# Substitutions in a nanobody against an HPr family protein

The target is an HPr family phosphocarrier protein from a Clostridiaceae bacterium.

Target sequence: MQRCQILLSSIERVKNFVRLVNQYPGQISIVSGPYVVDAKSIMGIFSLNLNEPVTVEMRDDVPAELMERLAPFSICQNNPDQQA

Starting nanobody, numbered sequentially rather than by an antibody scheme: QVQLVESGGGSVQAGGSLRLSCAASGYITDGYLFAWFRQAPGKGDERVAVINEGYSFTNYADSVKGRFTISQDNAKNTVYLQMNSLKPEDTALYYCASIFFENNEIDETNWGQGTQVTVSS

Every structure and outcome here is a computed prediction, and nothing has been measured.

## CDR2 and CDR3 around target Met43 and Phe46

Q: In the binder, Tyr55 (CDR2) rests against target Met43, and Ile99 (CDR3) against target Phe46. Should Y55N and I99L go into affinity maturation?

A: They are optional; predicted binding seems unaffected. Leu99 still meets Phe46, as suits a swap between similar hydrophobic side chains. Asn55 has no lasting contact, but the backbone of binder Tyr60 gains a hydrogen bond to target Asn49, which may offset that loss. The starting design remains the parent sequence, the best so far and the basis for the next round.

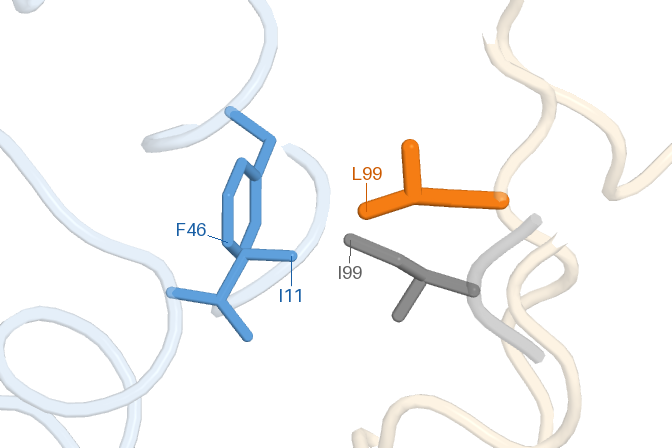
I99L beside target Ile11 and Phe46, with the old side chain gray, the new one orange and target residues blue. Dashes in these pictures mark polar contacts in a single prediction; a bond that most other predictions lack is treated as absent in the text.

Q: Binder Val50 in CDR2 only grazes target Phe46. Does V50E make a better, worse or equivalent binder?

A: A worse one, by prediction, and the variant cannot be placed reliably on the target. A charged carboxylate next to an aromatic ring would probably give up water without finding a partner.

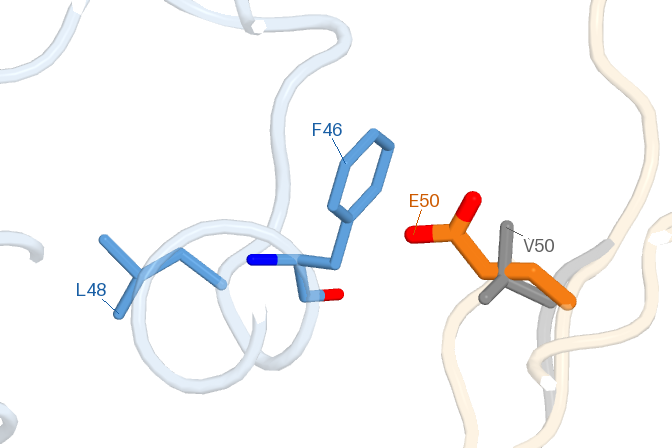
V50E, laid onto the earlier design's pose, near target Phe46 and Leu48.

Q: Binder Tyr55 touches target Met43, Phe57 (CDR2) touches target Ser47, and Phe101 (CDR3) covers target Ile42, Met43 and Phe46. Could you say whether Y55S, F57N and F101W together favor binding?

A: No, they are predicted to be unfavorable, and the binding mode becomes uncertain. Two rings give way to small polar groups while a third grows. Lost packing or crowding could be responsible, but the substitutions cannot be separated.

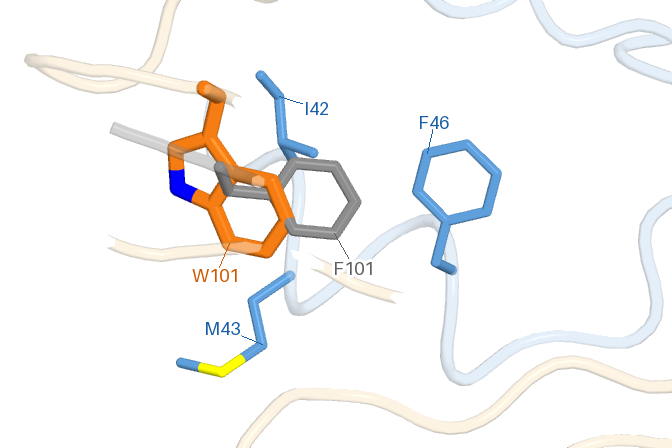
F101W with target Ile42, Met43 and Phe46.

Q: Binder Leu33 in CDR1 lies against target Phe46, and Phe101 spans target Ile42, Met43 and Phe46. What happens to binding with L33F and F101L?

A: Predicted binding goes up, and both substitutions enter the parent sequence. Phe33 reaches Met43 as well as Phe46, while Leu101 keeps Ile42 and Phe46. Binder Phe37 and Ile106 gain target Ile11, though Ile106 leaves Phe46, and binder Asp62 forms a hydrogen bond to target Asn49. Moving the ring from CDR3 to CDR1 may fit this hydrophobic patch better, but the credit belongs to the pair.

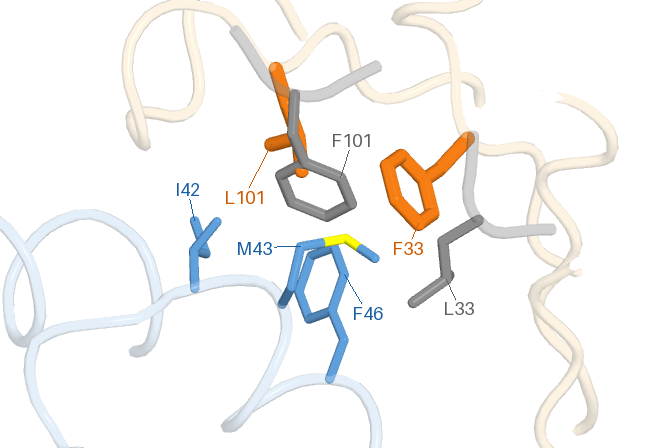
L33F and F101L around target Ile42, Met43 and Phe46.

Q: Binder Tyr55 touches target Met43. In CDR3, Asn104 hydrogen-bonds to the backbone of target Lys40 and Ile42, and Ile106 contacts target Ile11, Lys15 and Ile42. Does a variant with Y55G, N104L and I106L retain, exceed or fall short of the parent's binding?

A: It falls far short in the prediction, with no dependable placement. A leucine side chain cannot make Asn104's hydrogen bonds, which is a plausible cause, although the missing tyrosine and the reshaped residue 106 may contribute.

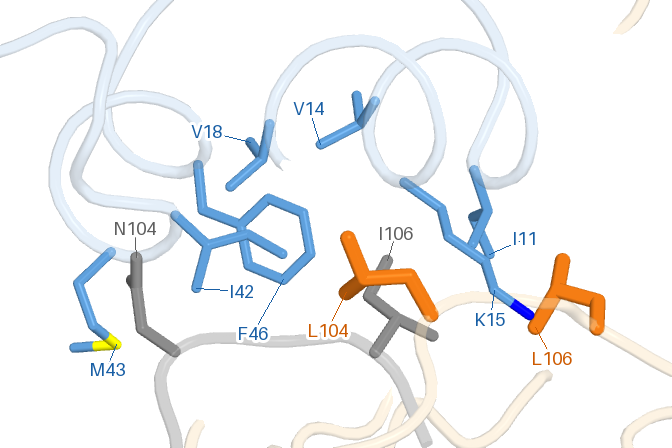
N104L and I106L, laid onto the earlier design's pose, near target Ile11, Lys15 and Ile42.

## The binder's rings near target Phe46 and Ser47

Q: Binder Phe33 contacts target Met43 and Phe46, and Phe57 now contacts target Phe46 and Ser47. Should F33Y and F57L be taken forward?

A: No; they seem to undermine predicted binding badly, and the complex is left unresolved. Tyrosine may push a hydroxyl into a nonpolar contact, while leucine offers less surface than the ring it replaces.

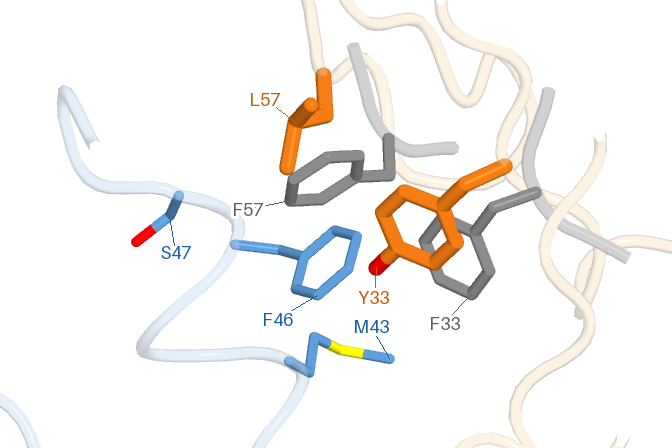
F33Y and F57L with target Met43, Phe46 and Ser47.

Q: With binder Phe57 lying against target Phe46 and Ser47, is F57L alone better, worse or equivalent?

A: Worse, as modelled. Leu57 only brushes Ser47, and binder Asp62 comes close to target Glu52, another negative charge. In this parent sequence, leucine seems too short to replace the ring. The drop is smaller than in the previous round, suggesting that F33Y added harm there.

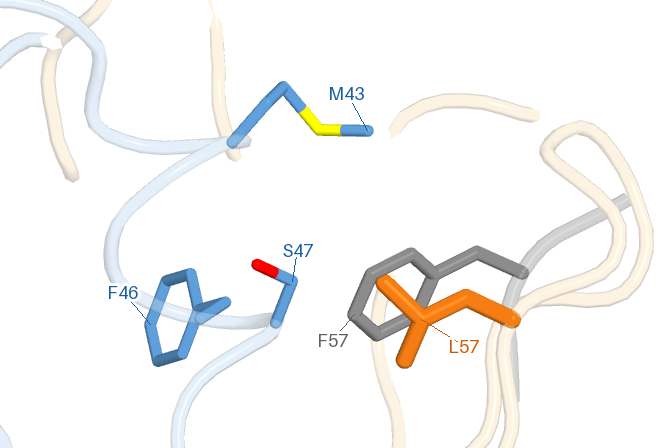
F57L beside target Met43, Phe46 and Ser47.

Q: Binder Phe33 touches target Met43 and Phe46, Asn59 (CDR2) touches target Ser47 and hydrogen-bonds to its backbone, and Glu105 (CDR3) forms a salt bridge with target Arg19. Is the combination of F33V, N59V and E105R favorable?

A: No, it is predicted to be strongly unfavorable, and no trustworthy arrangement emerges. Arg105 would face a like charge, Val33 has less reach, and Val59 cannot hydrogen-bond through its side chain. Which of these matters is unclear.

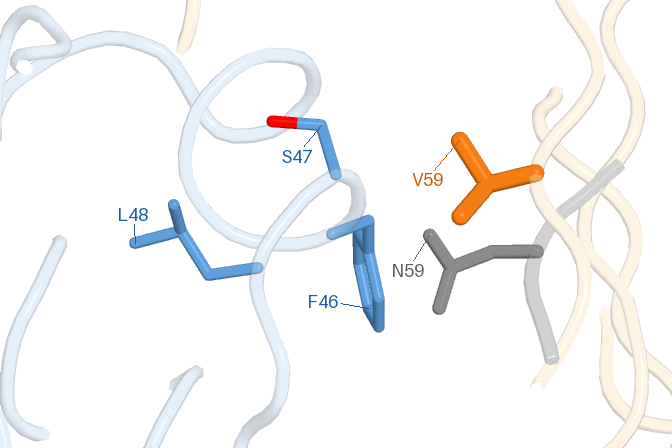
N59V near target Phe46, Ser47 and Leu48.

Q: Binder Phe57 meets target Phe46 and Ser47, Glu105 pairs with target Arg19, and Thr109 (CDR3) touches target Ile11. What do F57N, E105Y and T109L do to binding?

A: Computed binding goes down sharply, and the nanobody's position is in doubt. Losing both the salt bridge and a hydrophobic residue at 57 could explain this. The effect of T109L is hidden among the others.

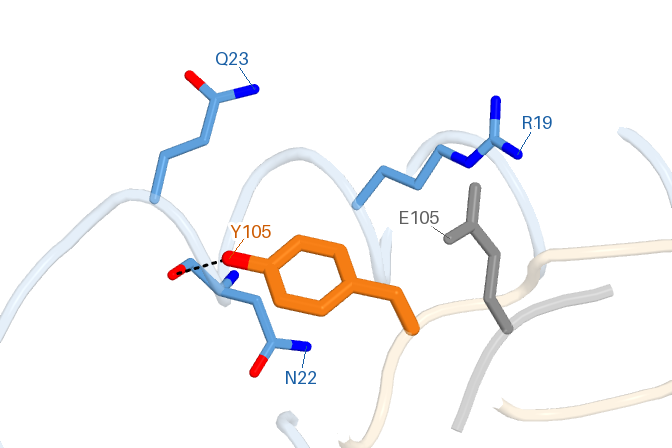
E105Y near target Arg19, Asn22 and Gln23.

Q: Binder Tyr55 leans on target Met43, and Phe57 on target Phe46 and Ser47. Does the Y55L and F57Y variant retain, exceed or fall short of the parent's binding?

A: It is predicted to fall short, without a well-defined complex. The hydroxyl at 57 may be hard to accommodate, or Leu55 may fit Met43 poorly. Even chemically mild substitutions can unsettle this surface.

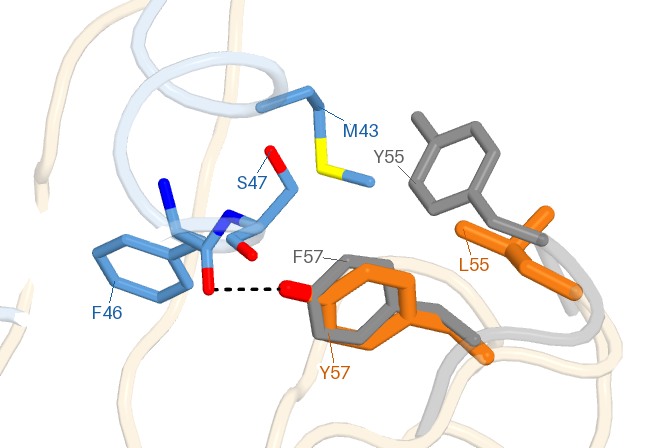
Y55L and F57Y with target Met43, Phe46 and Ser47.

Q: Binder Phe33 sits against target Met43 and Phe46. Does F33N belong in affinity maturation?

A: No; it seems to weaken predicted binding greatly, and the variant finds no convincing position. This single substitution isolates residue 33. A small polar amide is probably a poor partner for methionine and phenylalanine, which both the earlier leucine and the present ring can cover with nonpolar surface.

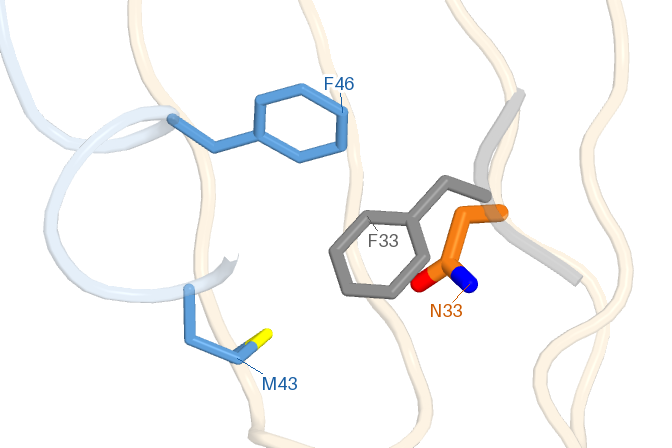
F33N, laid onto the earlier design's pose, beside target Met43 and Phe46.

Q: Binder Phe57 contacts target Phe46 and Ser47, while Asn59 hydrogen-bonds to the backbone of Ser47. Do F57M and N59F give a better, worse or equivalent binder?

A: A worse binder, according to the prediction. Met57 keeps both contacts, but Phe59 moves to target Leu48 and Asn49. Binder Asp62 approaches the like charge of target Glu52, and binder Ile106 loses target Ile11. The bulky ring at 59 may shift the nanobody, though the methionine could share the blame.

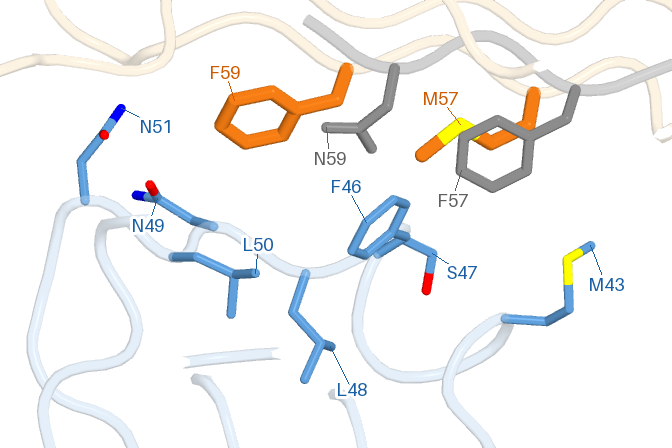
F57M and N59F along target Phe46, Ser47, Leu48 and Asn49.

## CDR3 and CDR2 from target Lys40 to Ser47

Q: The binder's Asn104 hydrogen-bonds to the backbone of target Lys40 and Ile42. Would you call N104M favorable?

A: No, it is highly unfavorable in the model, which no longer settles on a binding mode. Exposed backbone needs a polar partner, and methionine cannot replace the amide. This suggests that Asn104 anchors CDR3, and it fits the earlier loss in the variant carrying N104L.

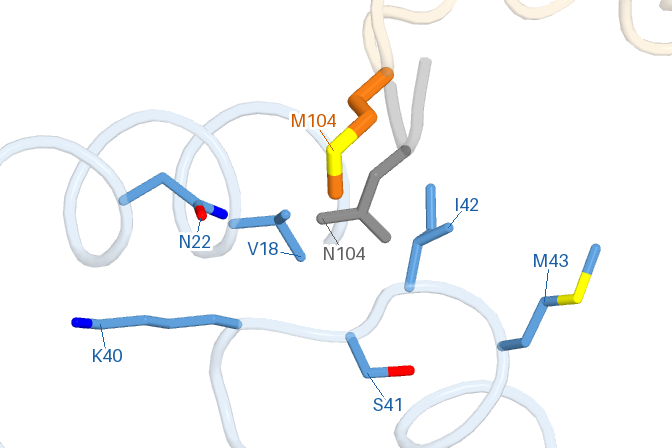
N104M near target Lys40, Ser41 and Ile42.

Q: Binder Ile99 touches target Ile11 and Phe46, and Leu101 touches target Ile42 and Phe46. How does binding respond to I99Y and L101W?

A: It is expected to drop steeply, and the complex is poorly defined. Two large rings probably overfill the space around Phe46, although neither is tested alone.

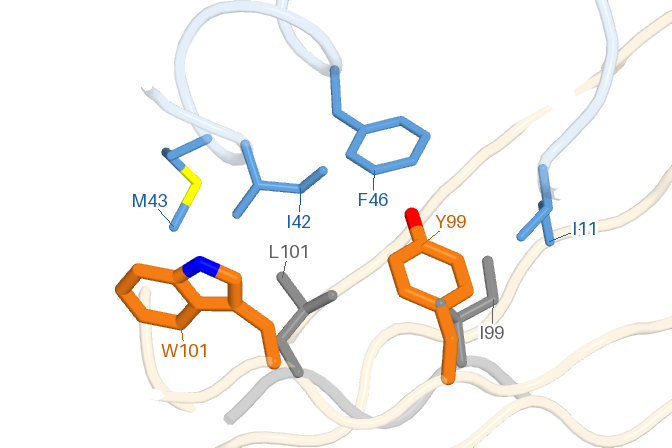
I99Y and L101W among target Ile11, Ile42, Met43 and Phe46.

Q: Binder Asn59 rests on target Ser47 and hydrogen-bonds to its backbone. Does N59A retain, exceed or fall short of the parent's binding?

A: It exceeds it in the prediction, so N59A joins the parent sequence. Ala59 still touches Ser47, and binder Asp62 now nestles against target Asn49. The lost hydrogen bond may have barely repaid the cost of removing water from the amide, and a methyl group may let the surfaces sit closer.

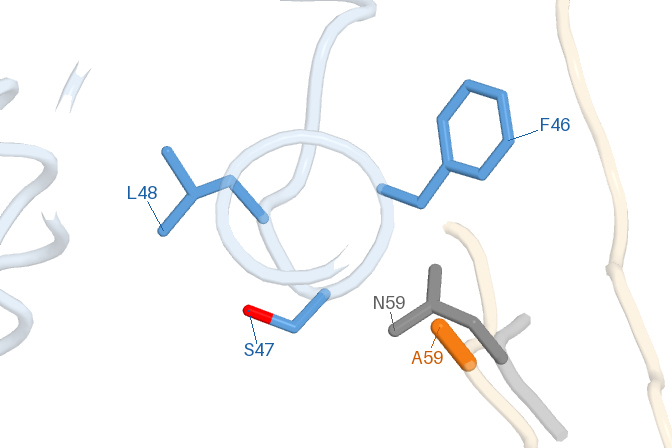
N59A beside target Phe46, Ser47 and Leu48.

Q: Binder Ile99 lies between target Ile11 and Phe46. Should I99M be carried into the next round?

A: No; it seems to reduce predicted binding. Met99 keeps both partners, but binder Ile106 loses target Ile11. Flexible, unbranched methionine may support the neighboring packing less well than a compact, branched side chain.

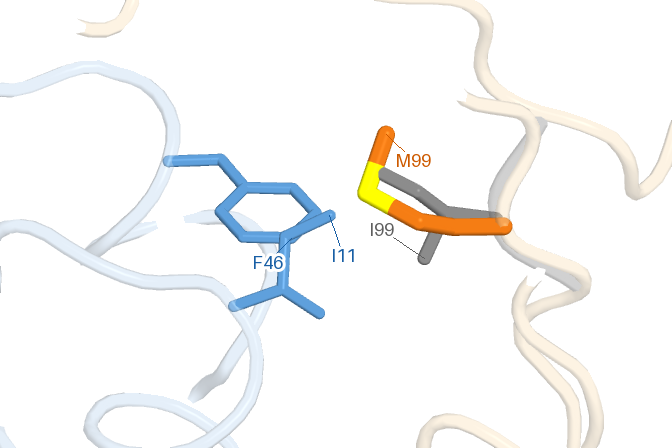
I99M with target Ile11 and Phe46.

Q: In the current parent sequence, binder Leu101 touches only target Ile42. Is L101F better, worse or equivalent?

A: Much worse, by prediction. Phe101 reaches target Ile42, Met43 and Phe46, yet binder Phe57 loses Met43, Asp62 loses target Asn49, and Ile106 loses target Ile11. With phenylalanine already at 33 and 57, another ring may gain its own contacts by displacing others.

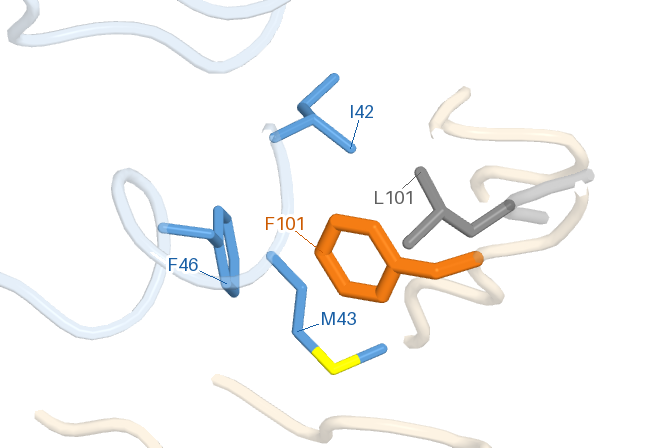
L101F against target Ile42, Met43 and Phe46.

## The CDR loops around target Met43

Q: Binder Gly31 in CDR1 has no lasting target contact, Phe57 touches target Met43, Phe46 and Ser47, and Leu101 touches target Ile42. Are G31N, F57L and L101F favorable together?

A: Yes, they are predicted to be favorable, and all three enter the parent sequence. Leu57 contacts Met43 and Ser47, Phe101 contacts Met43, and Asn31 stays off the target. Binder Phe33 gains Ile42 and Ile106 regains Phe46, while binder Glu46 and Asp62 lose their packing against target Asn51 and Asn49, respectively.

F57L and L101F each lowered predicted binding alone, the former in an earlier parent. Together they may work because shrinking residue 57 leaves room for a ring at 101. An indirect effect of Asn31 is also possible, so no single substitution gets the credit.

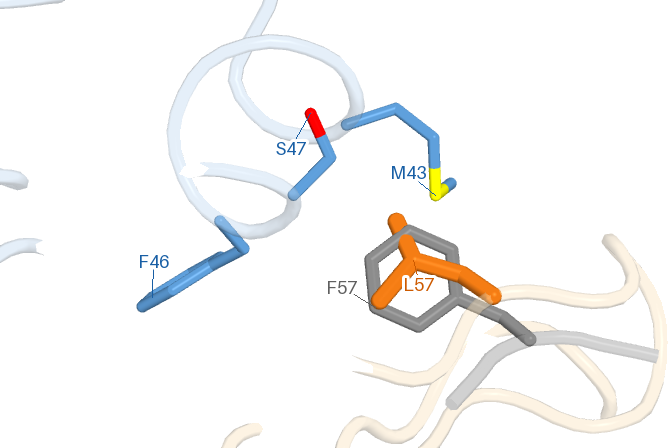
F57L with target Met43, Phe46 and Ser47.

Q: Binder Tyr55 lies against target Met43. What happens to binding in the Y55G variant?

A: It likely goes down, as computed. Gly55 makes no stable contact, and binder Phe101 also loses Met43. The tyrosine may help hold this cluster together, or glycine may loosen CDR2. The earlier neutral result with Y55N came with another parent and a second substitution, so the ring's value may depend on its surroundings.

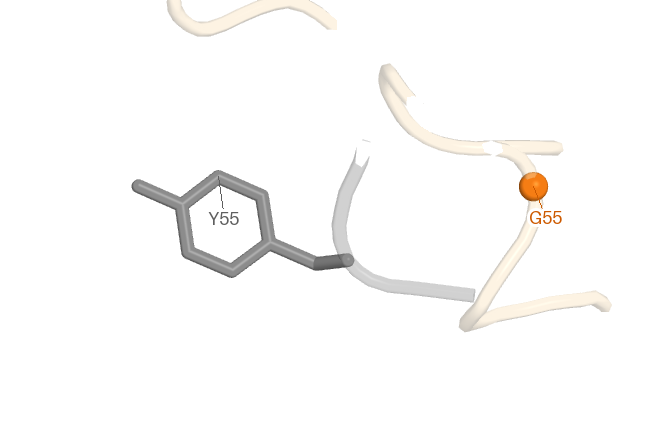
Y55G, with the old binder laid onto the new pose and no target residue near enough to draw.

## What the target asks of a binder

The best design overall carries G31N, L33F, F57L and N59A, with residue 101 back at its original phenylalanine. It is predicted to bind far better than the starting nanobody, through a confidently modelled interface.

Final sequence: QVQLVESGGGSVQAGGSLRLSCAASGYITDNYFFAWFRQAPGKGDERVAVINEGYSLTAYADSVKGRFTISQDNAKNTVYLQMNSLKPEDTALYYCASIFFENNEIDETNWGQGTQVTVSS

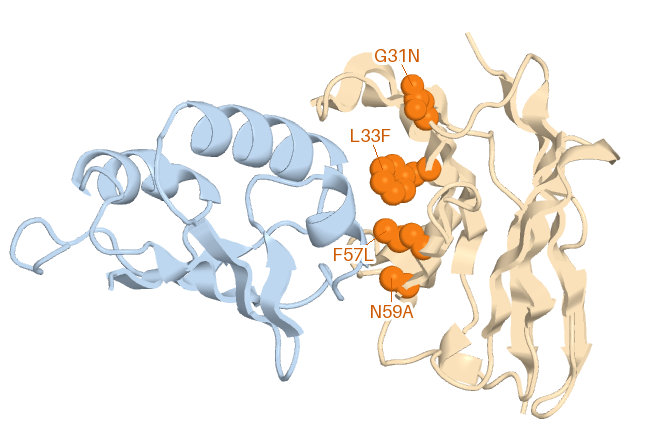
The whole final complex, with the target pale blue, the binder pale orange and side chains that differ from the start as orange spheres.

The predictions favor close hydrophobic cover over target Ile42, Met43 and Phe46. Binder Phe33 touches all three, supported by Tyr55, Leu57 and Phe101 at Met43, and by the branched Ile99 and Ile106 at Phe46. Binder Phe37, Ile99, Thr109 and Trp111 surround target Ile11. Positions 57 and 101 seem best chosen together: with Phe33 present, one leucine and one phenylalanine fare better than two rings. Beside target Ser47, a small alanine is favored at binder position 59.

Among polar contacts, the predictions most clearly favor keeping binder Asn104 against the backbone of target Lys40 and Ile42. The salt bridge from binder Glu105 to target Arg19 looks worth keeping, though it is never tested alone. In the framework, binder Arg47 hydrogen-bonds to the backbone of target Phe46 and Leu48, and Asp62 bonds to target Asn49 despite the nearby negative charge of target Glu52.

The predictions argue against a small polar residue at binder position 33, a negative charge at 50, glycine at 55, methionine at 99 and a nonpolar side chain at 104. They also discourage crowding target Met43 and Phe46 with extra bulk, since a side chain that adds contacts of its own can cost more elsewhere.